# Side-chain requirements for a minibinder against YozC

The site on YozC, an uncharacterized protein from Bacillus subtilis, mixes aromatic and aliphatic side chains with charged groups and exposed backbone. A binder must cover the nonpolar surface while compensating the polar groups that it strips of water. This problem was examined in a 92-residue minibinder, each variant being built from and compared with the best design so far, the incumbent. All structures were generated computationally, and the effects on binding were predicted from them rather than measured.

Target sequence: MIHKNWLEKETIKKVKCVQTNAKKYIVNRVLTPGKEYEVKNETEEFLFVVDNTNKVGGYYKEYFEEM

Starting binder: SRASFEFDEALLILGGFADKFSSATSARLEKALDGISSVSVLSVLQKMVKMLFFTDLSPKETARKLRKLAKEVTDSNVKEIAGVFAKALENQ

Predicted starting complex, target first:
């Protein structure tokens, strides 16, 4: 199962959500400003984090700042 | 801005996006996403990611492109995903 395998991946780093209203989409149901998230993967445009639903999702980097 | 995503990455991008909508909408999207078991649809999933995240189109304009994609694809899960995203975006 994709979600279980990704949750078990080694966390690369932690990031803090700093906004949920960036680019053309609002993601305030799945990310909370001020909350820290474990990153499982990173591409040029996206961080793959364990979100508020306790599943890994890919989100624009602009929602986060490095810690 | 390269949108060359692996199969799992495309599914996790779409899955994370699905969860921003209402519980009913997200449940339909997650069920359809869970039904995708073949990498044969990867190019269509990548196209959907590009439409959603790599254009300057409004949500309504994106929905129109997703409906066109839904008409063109034969995989029932991808068709459902494109249609449900399109409807959800029209209501933004």
């Amino acid at each position: 199962m994709i979600h279980k395998n990704w949750l078990e991946k080694e966390t690369i780093k932690k990031v803090k959500c700093v906004q949920t209203n960036a680019k053309k989409y609002i993601v305030n149901r799945v990310l909370t400003p001020g909350k820290e998230y474990e990153v499982k993967n990173e591409t040029e445009e996206f961080l793959f984090v364990v979100d508020n639903t306790n599943k890994v999702g890919g989100y624009y980097k602009e929602y986060f700042e490095e810690m | 801005s390269r949108a060359s995503f692996e199969f799992d990455e495309a599914l996790l991008i779409l899955g994370g996006f699905a969860d921003k909508f209402s519980s009913a909408t997200s449940a339909r999207l997650e069920k359809a996403l869970d039904g995708i078991s073949s990498v044969s649809v990867l190019s269509v999933l990548q196209k959907m990611v590009k439409m959603l995240f790599f254009t300057d189109l409004s949500p309504k304009e994106t929905a129109r492109k997703l409906r066109k994609l839904a008409k063109e694809v034969t995989d029932s899960n991808v068709k459902e995903i494109a249609g449900v995203f399109a409807k959800a975006l029209e209501n933004q």

## 1. E9Q

Modelling of E9Q indicated severely impaired binding. Glu9, in the binder's first helix, had hydrogen-bonded to target Asn41 and rested against Phe48; glutamine kept only the Phe48 contact. Losing that bond without adding packing at this position may explain the penalty, although binder Leu12 also lost its backbone bond to target Gly58.

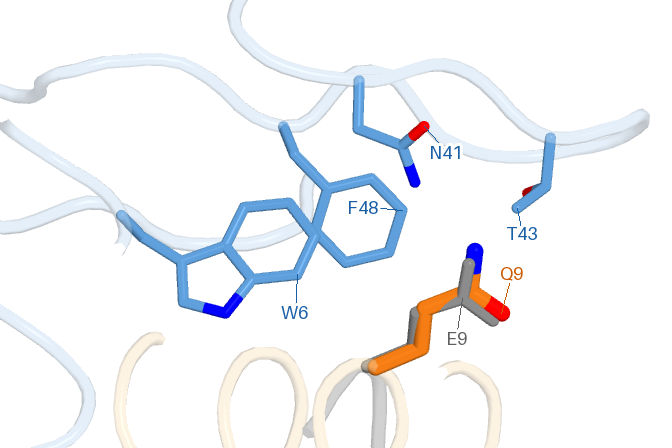
E9Q, with the old side chain gray, the new one orange, and target Trp6, Asn41, Thr43 and Phe48 blue. Dashes in these pictures mark polar contacts in a single prediction; the description keeps to bonds found in a majority of the models.

## 2. K20S

Introducing K20S raised the predicted affinity, and this variant became the incumbent. In the first helix, lysine had lain against target Ile26, whereas serine met Val27 and Val30. The smaller residue may have let the helix settle closer, since the backbone of binder Gly16 gained a hydrogen bond to target Tyr59.

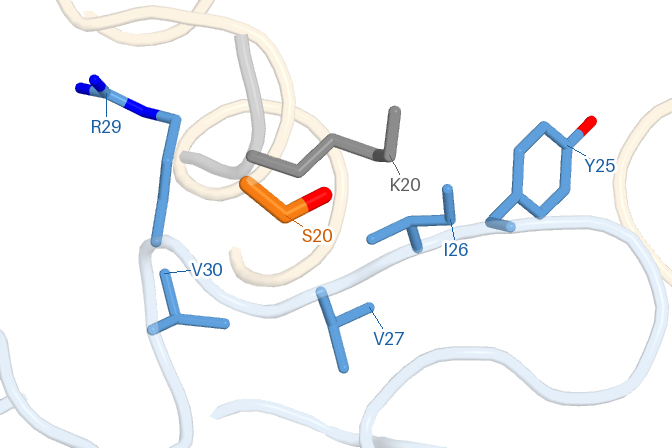
K20S beside target Ile26, Val27, Arg29 and Val30.

## 3. F17L

For F17L, the computed verdict was a gain, and the replacement was kept. This first-helix phenylalanine had touched target Tyr25, Val27, Tyr59 and Tyr60, of which leucine retained only Tyr25. The sparser contacts did not explain the improvement.

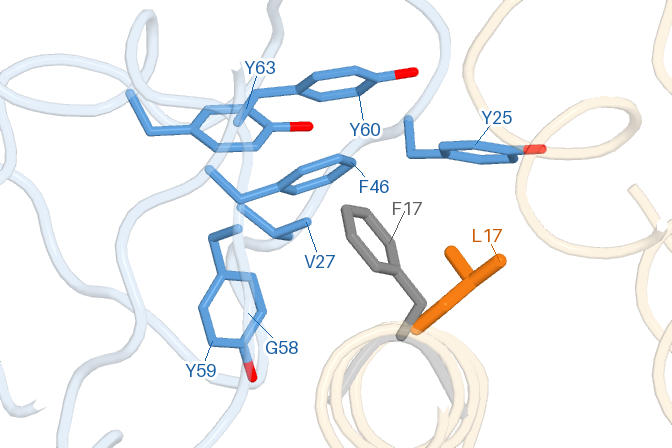
F17L among target Tyr25, Val27, Tyr59 and Tyr60.

## 4. I13P and D19R

In predicted affinity, the I13P/D19R variant came out behind the incumbent. Binder Arg19 turned a like-charge encounter with target Asp51 into a salt bridge. Binder Pro13 kept isoleucine's contacts with target Phe46 and Phe48 but lost Gly58. Proline, which lacks an amide hydrogen, may have disturbed the first helix, but neither replacement was tested alone.

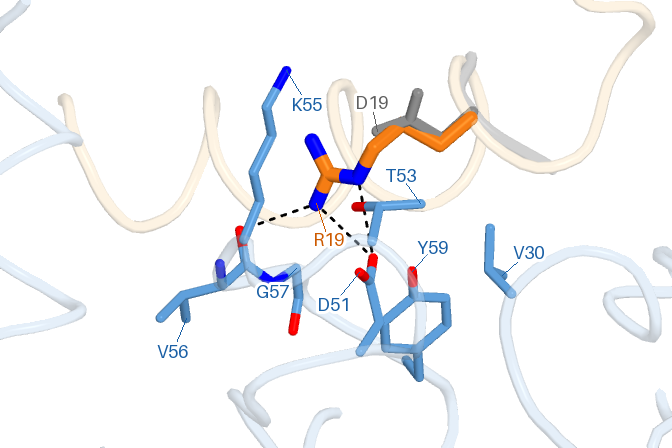
D19R near target Asp51, Thr53, Lys55 and Val56.

## 5. F7L

The model reported impaired binding for F7L. Neither side chain at this first-helix position touched the target consistently, suggesting an indirect effect. Elsewhere, binder Thr55, Leu57 and Thr62 lost hydrogen bonds to target Lys24.

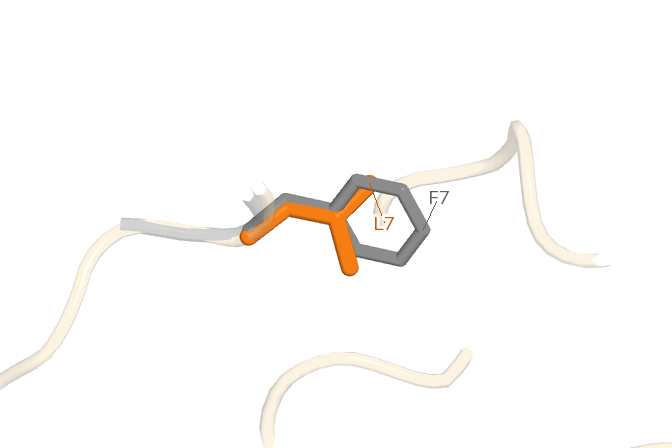
F7L, with no target residue near enough to draw.

## 6. S23P, S37D and F54L

Introducing S23P, S37D and F54L slightly raised the predicted affinity, and all were carried forward. Leu54, in a binder loop, covered target Glu45 and Phe46 as phenylalanine had, so the ring appeared dispensable. Binder position 23 still only grazed target Arg29, and position 37 stayed out of steady contact. No single replacement could be credited.

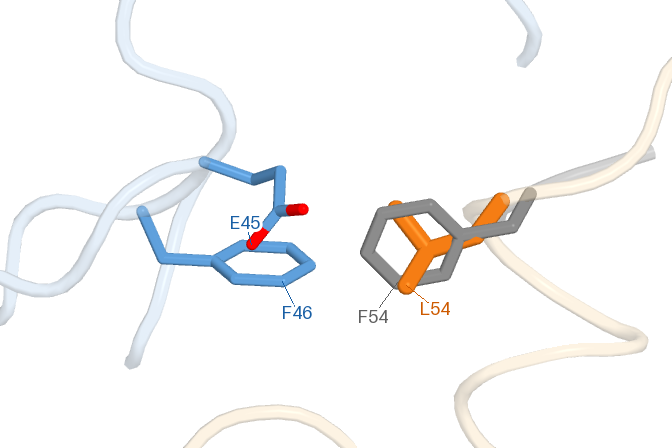
F54L against target Glu45 and Phe46.

## 7. S1N

The computed verdict on S1N was neutral, and the incumbent stood. The binder's terminal serine had hydrogen-bonded to target Glu44, while asparagine found no lasting partner. A bond at a presumably mobile chain end may have been worth little.

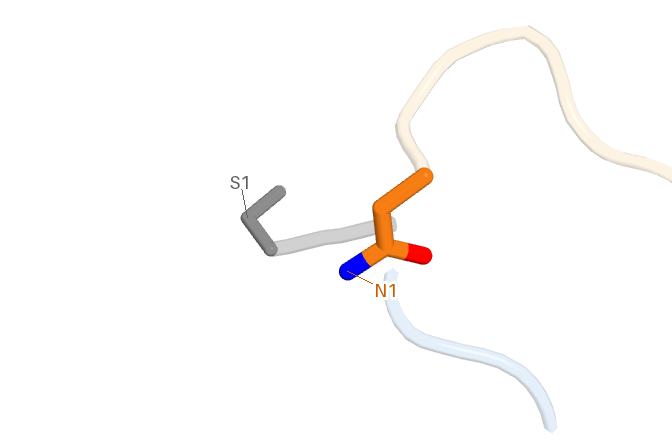
S1N, with the old binder overlaid on the new pose and no target residue within drawing range.

## 8. I13N and T62Y

The I13N/T62Y variant fell far behind in predicted affinity and could not be placed reliably on the target. Binder Ile13 had packed against target Phe46 and Phe48, and Thr62, in the binder's fourth helix, had hydrogen-bonded to target Lys24. A polar amide would suit that aromatic patch poorly, though the bulky tyrosine could also have been responsible.

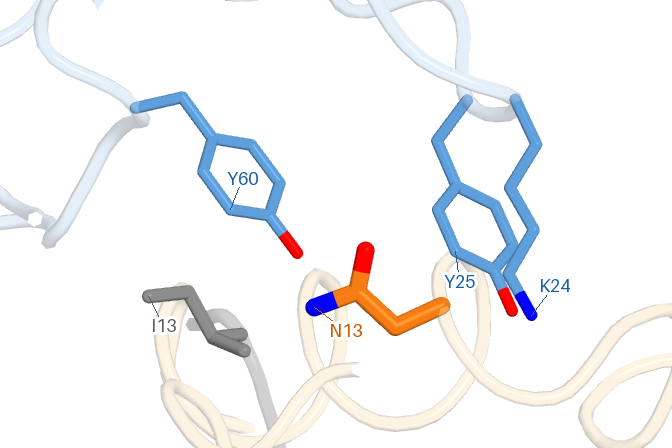
I13N, with the old binder overlaid on the new pose, near target Lys24, Tyr25 and Tyr60.

## 9. S1N and L52Y

Modelling of S1N with L52Y indicated greatly impaired binding. Leu52, in the binder's third helix, had made backbone hydrogen bonds to target Lys24 and Tyr25; tyrosine exchanged these for packing against Tyr25. Because S1N alone had been neutral, the tyrosine was the likely cause, perhaps by displacing the backbone.

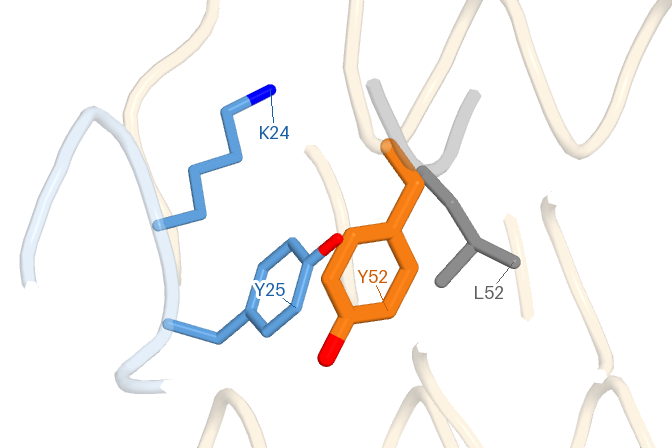
L52Y beside target Lys24 and Tyr25.

## 10. S20L

Introducing S20L lowered the predicted affinity. Leucine kept serine's contact with target Val27 and added Val30, but neighbouring binder Asp19 lost its packing against target Thr53. As serine had also outperformed lysine, this position seemed to favor a small residue.

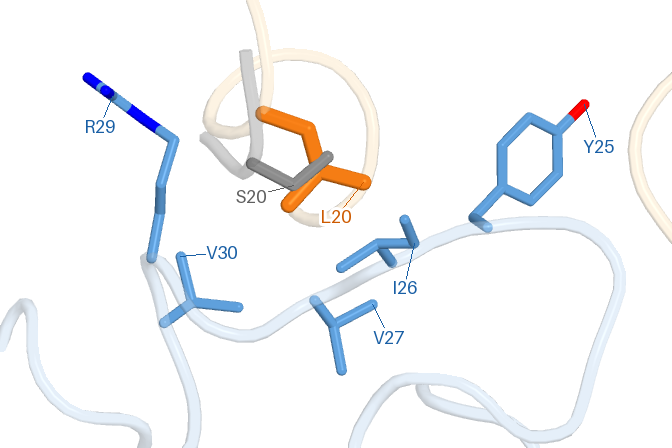
S20L near target Ile26, Val27 and Val30.

## 11. E9V

For E9V, the computed verdict was neutral, and it was not adopted. Valine gave up the hydrogen bond to target Asn41 but touched Trp6 and Thr43 as well as Phe48. This added packing may have supplied the compensation that glutamine lacked.

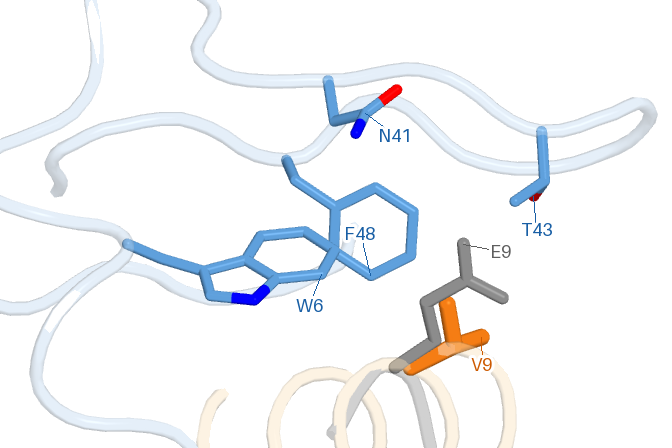
E9V among target Trp6, Asn41, Thr43 and Phe48.

## 12. S1K, R2K and L52W

The predicted affinity of the S1K/R2K/L52W variant came out far behind the incumbent's. Neither new lysine engaged the target steadily. Binder Trp52 lay against target Lys24 and Tyr25 and bonded to the Lys23 backbone, but the backbone bond to Tyr25 disappeared, and binder Phe53 lost its hold on target Tyr60. Bulk at position 52 was again suspect, though not isolated.

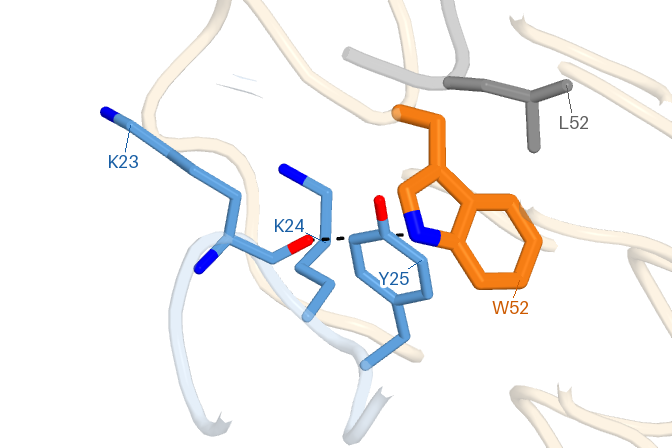
L52W beside target Lys23, Lys24 and Tyr25.

## 13. P23E and L54H

The model reported impaired binding for P23E with L54H. Binder position 23 remained at the fringe of target Arg29. Binder His54 made a backbone bond to target Lys24 but abandoned leucine's packing against Glu45 and Phe46. Loss of that cover was a plausible cause, although the replacements were not separated.

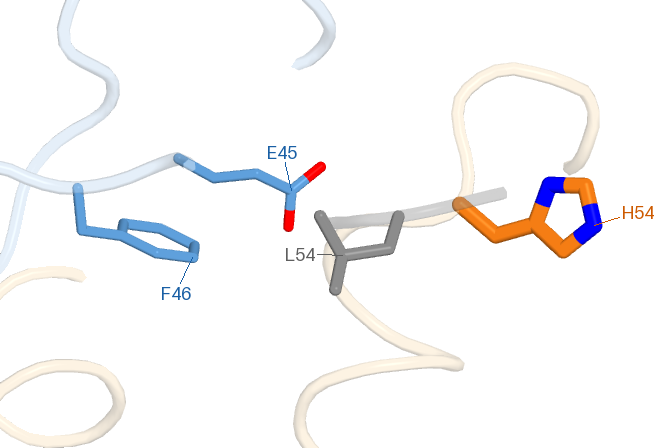
L54H near target Glu45 and Phe46.

## 14. D8L

Introducing D8L sharply lowered the predicted affinity and left no trustworthy bound arrangement. Asp8, in the binder's first helix, had touched target Ile2 and hydrogen-bonded to Trp6. Leucine's side chain cannot accept a hydrogen bond, which may account for the loss.

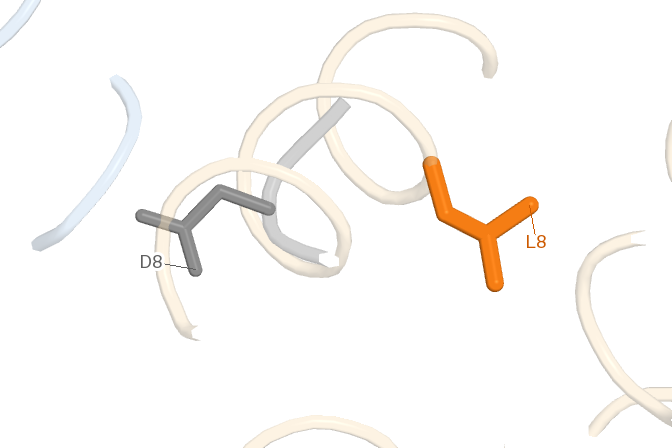
D8L, with the old binder overlaid on the new pose and no target residue close enough to show.

## 15. D19R and F21L

The computed verdict on D19R with F21L was a slight gain, and both were kept. Binder Asp19 had paired with target Lys55 but sat near the like-charged Asp51. Arginine formed a salt bridge with Asp51 and hydrogen bonds to target Thr53 and the Val56 backbone. Binder position 21 only brushed target Arg29 before and after, so the contacts pointed to arginine without establishing its separate contribution.

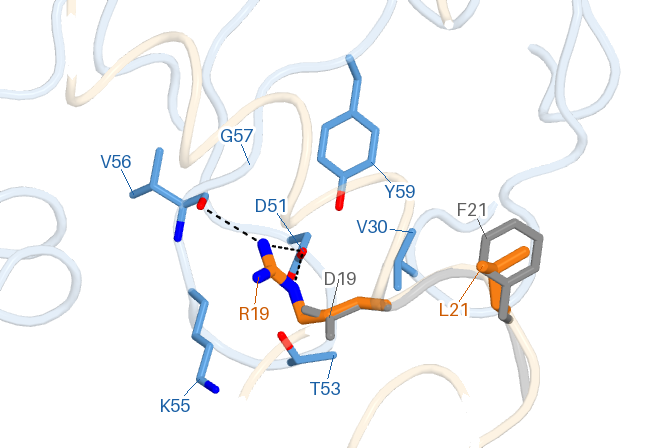
D19R and F21L, with target Asp51, Thr53, Lys55 and Val56.

## 16. R2Q and F53Y

The R2Q/F53Y variant trailed the incumbent in predicted affinity. Binder position 2 had no steady partner, and Tyr53 preserved phenylalanine's contacts with target Tyr25, Phe46 and Tyr60. However, binder Leu52 and Thr55 lost backbone bonds to target Lys24, possibly because the added hydroxyl shifted this segment.

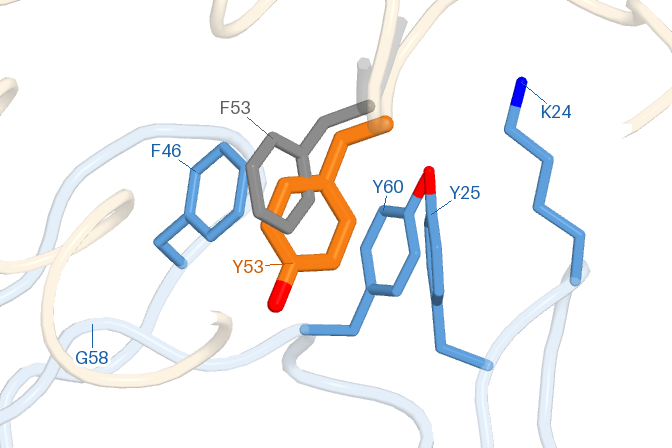
F53Y among target Lys24, Tyr25, Phe46 and Tyr60.

## 17. R2K and L12A

Modelling of R2K with L12A indicated essentially unaltered binding, so the incumbent remained. Binder Lys2 made no lasting contact. Binder Ala12 no longer reached target Ile2 or Val56 but kept Trp6, Phe48 and the backbone bond to Gly58. Binder Asp8 traded its hydrogen bond to target Trp6 for a salt bridge with Lys4, which may have compensated.

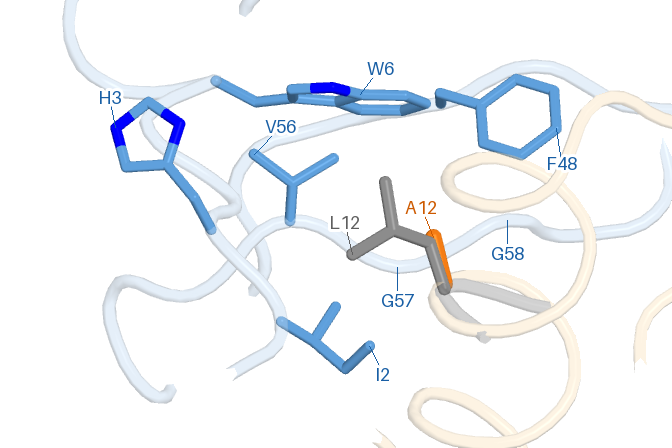
L12A among target Ile2, Trp6, Phe48, Val56 and Gly58.

## 18. E9W

Introducing E9W left the predicted affinity about the same, and it was not carried forward. Tryptophan retained a hydrogen bond to target Asn41 and spread across Trp6, Thr43 and Phe48. Binder Leu11 and Leu12 lost contact with target Ile2, perhaps offsetting the added packing.

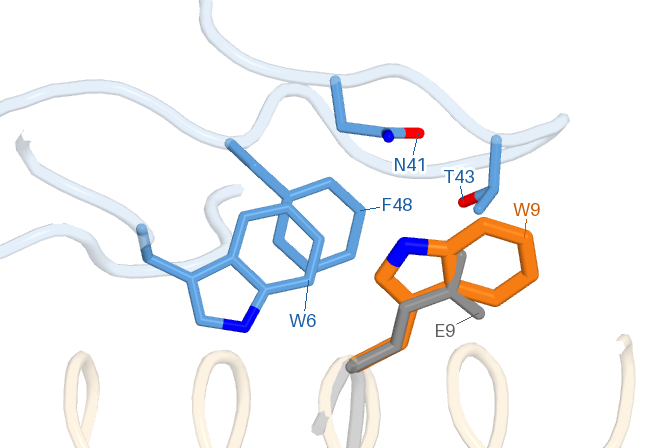
E9W among target Trp6, Asn41, Thr43 and Phe48.

## The final design and the preferences of the site

The best design was variant 15, which carried F17L, D19R, K20S, F21L, S23P, S37D and F54L. Its interface was modelled with confidence, and its predicted binding was far better than that of the start.

Final binder: SRASFEFDEALLILGGLARSLSPATSARLEKALDGIDSVSVLSVLQKMVKMLFLTDLSPKETARKLRKLAKEVTDSNVKEIAGVFAKALENQ

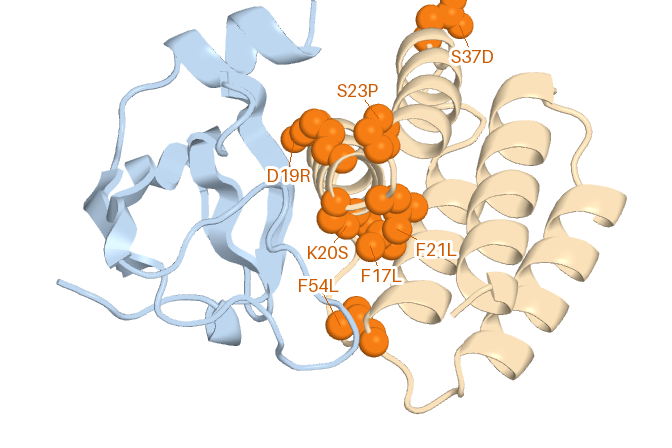
The final complex, with the target pale blue, the binder pale orange, and side chains that differ from the start as orange spheres.

The predictions favored an interface carried by the binder's first helix and residues 51 to 55. In the helix, they favored a carboxylate at position 8 near target Trp6 and, on the evidence of paired replacements, a nonpolar, helix-compatible residue at 13 against target Phe46 and Phe48. Binder position 9 accepted glutamate, valine or tryptophan, and position 12 tolerated alanine with its backbone bond intact. Leucine was preferred at 17, a small serine at 20 and, more tentatively, arginine at 19 opposite target Asp51.

In the second segment, the favored designs offered backbone hydrogen bonds to target Lys24 and Tyr25, with leucine at binder position 52, phenylalanine at 53 and a nonpolar residue at 54. The predictions argued against leucine at 7, 8 or 20 and glutamine at 9. Less directly, because other replacements accompanied them, they also disfavored proline or asparagine at 13, large aromatics at 52, tyrosine at 53 and histidine at 54.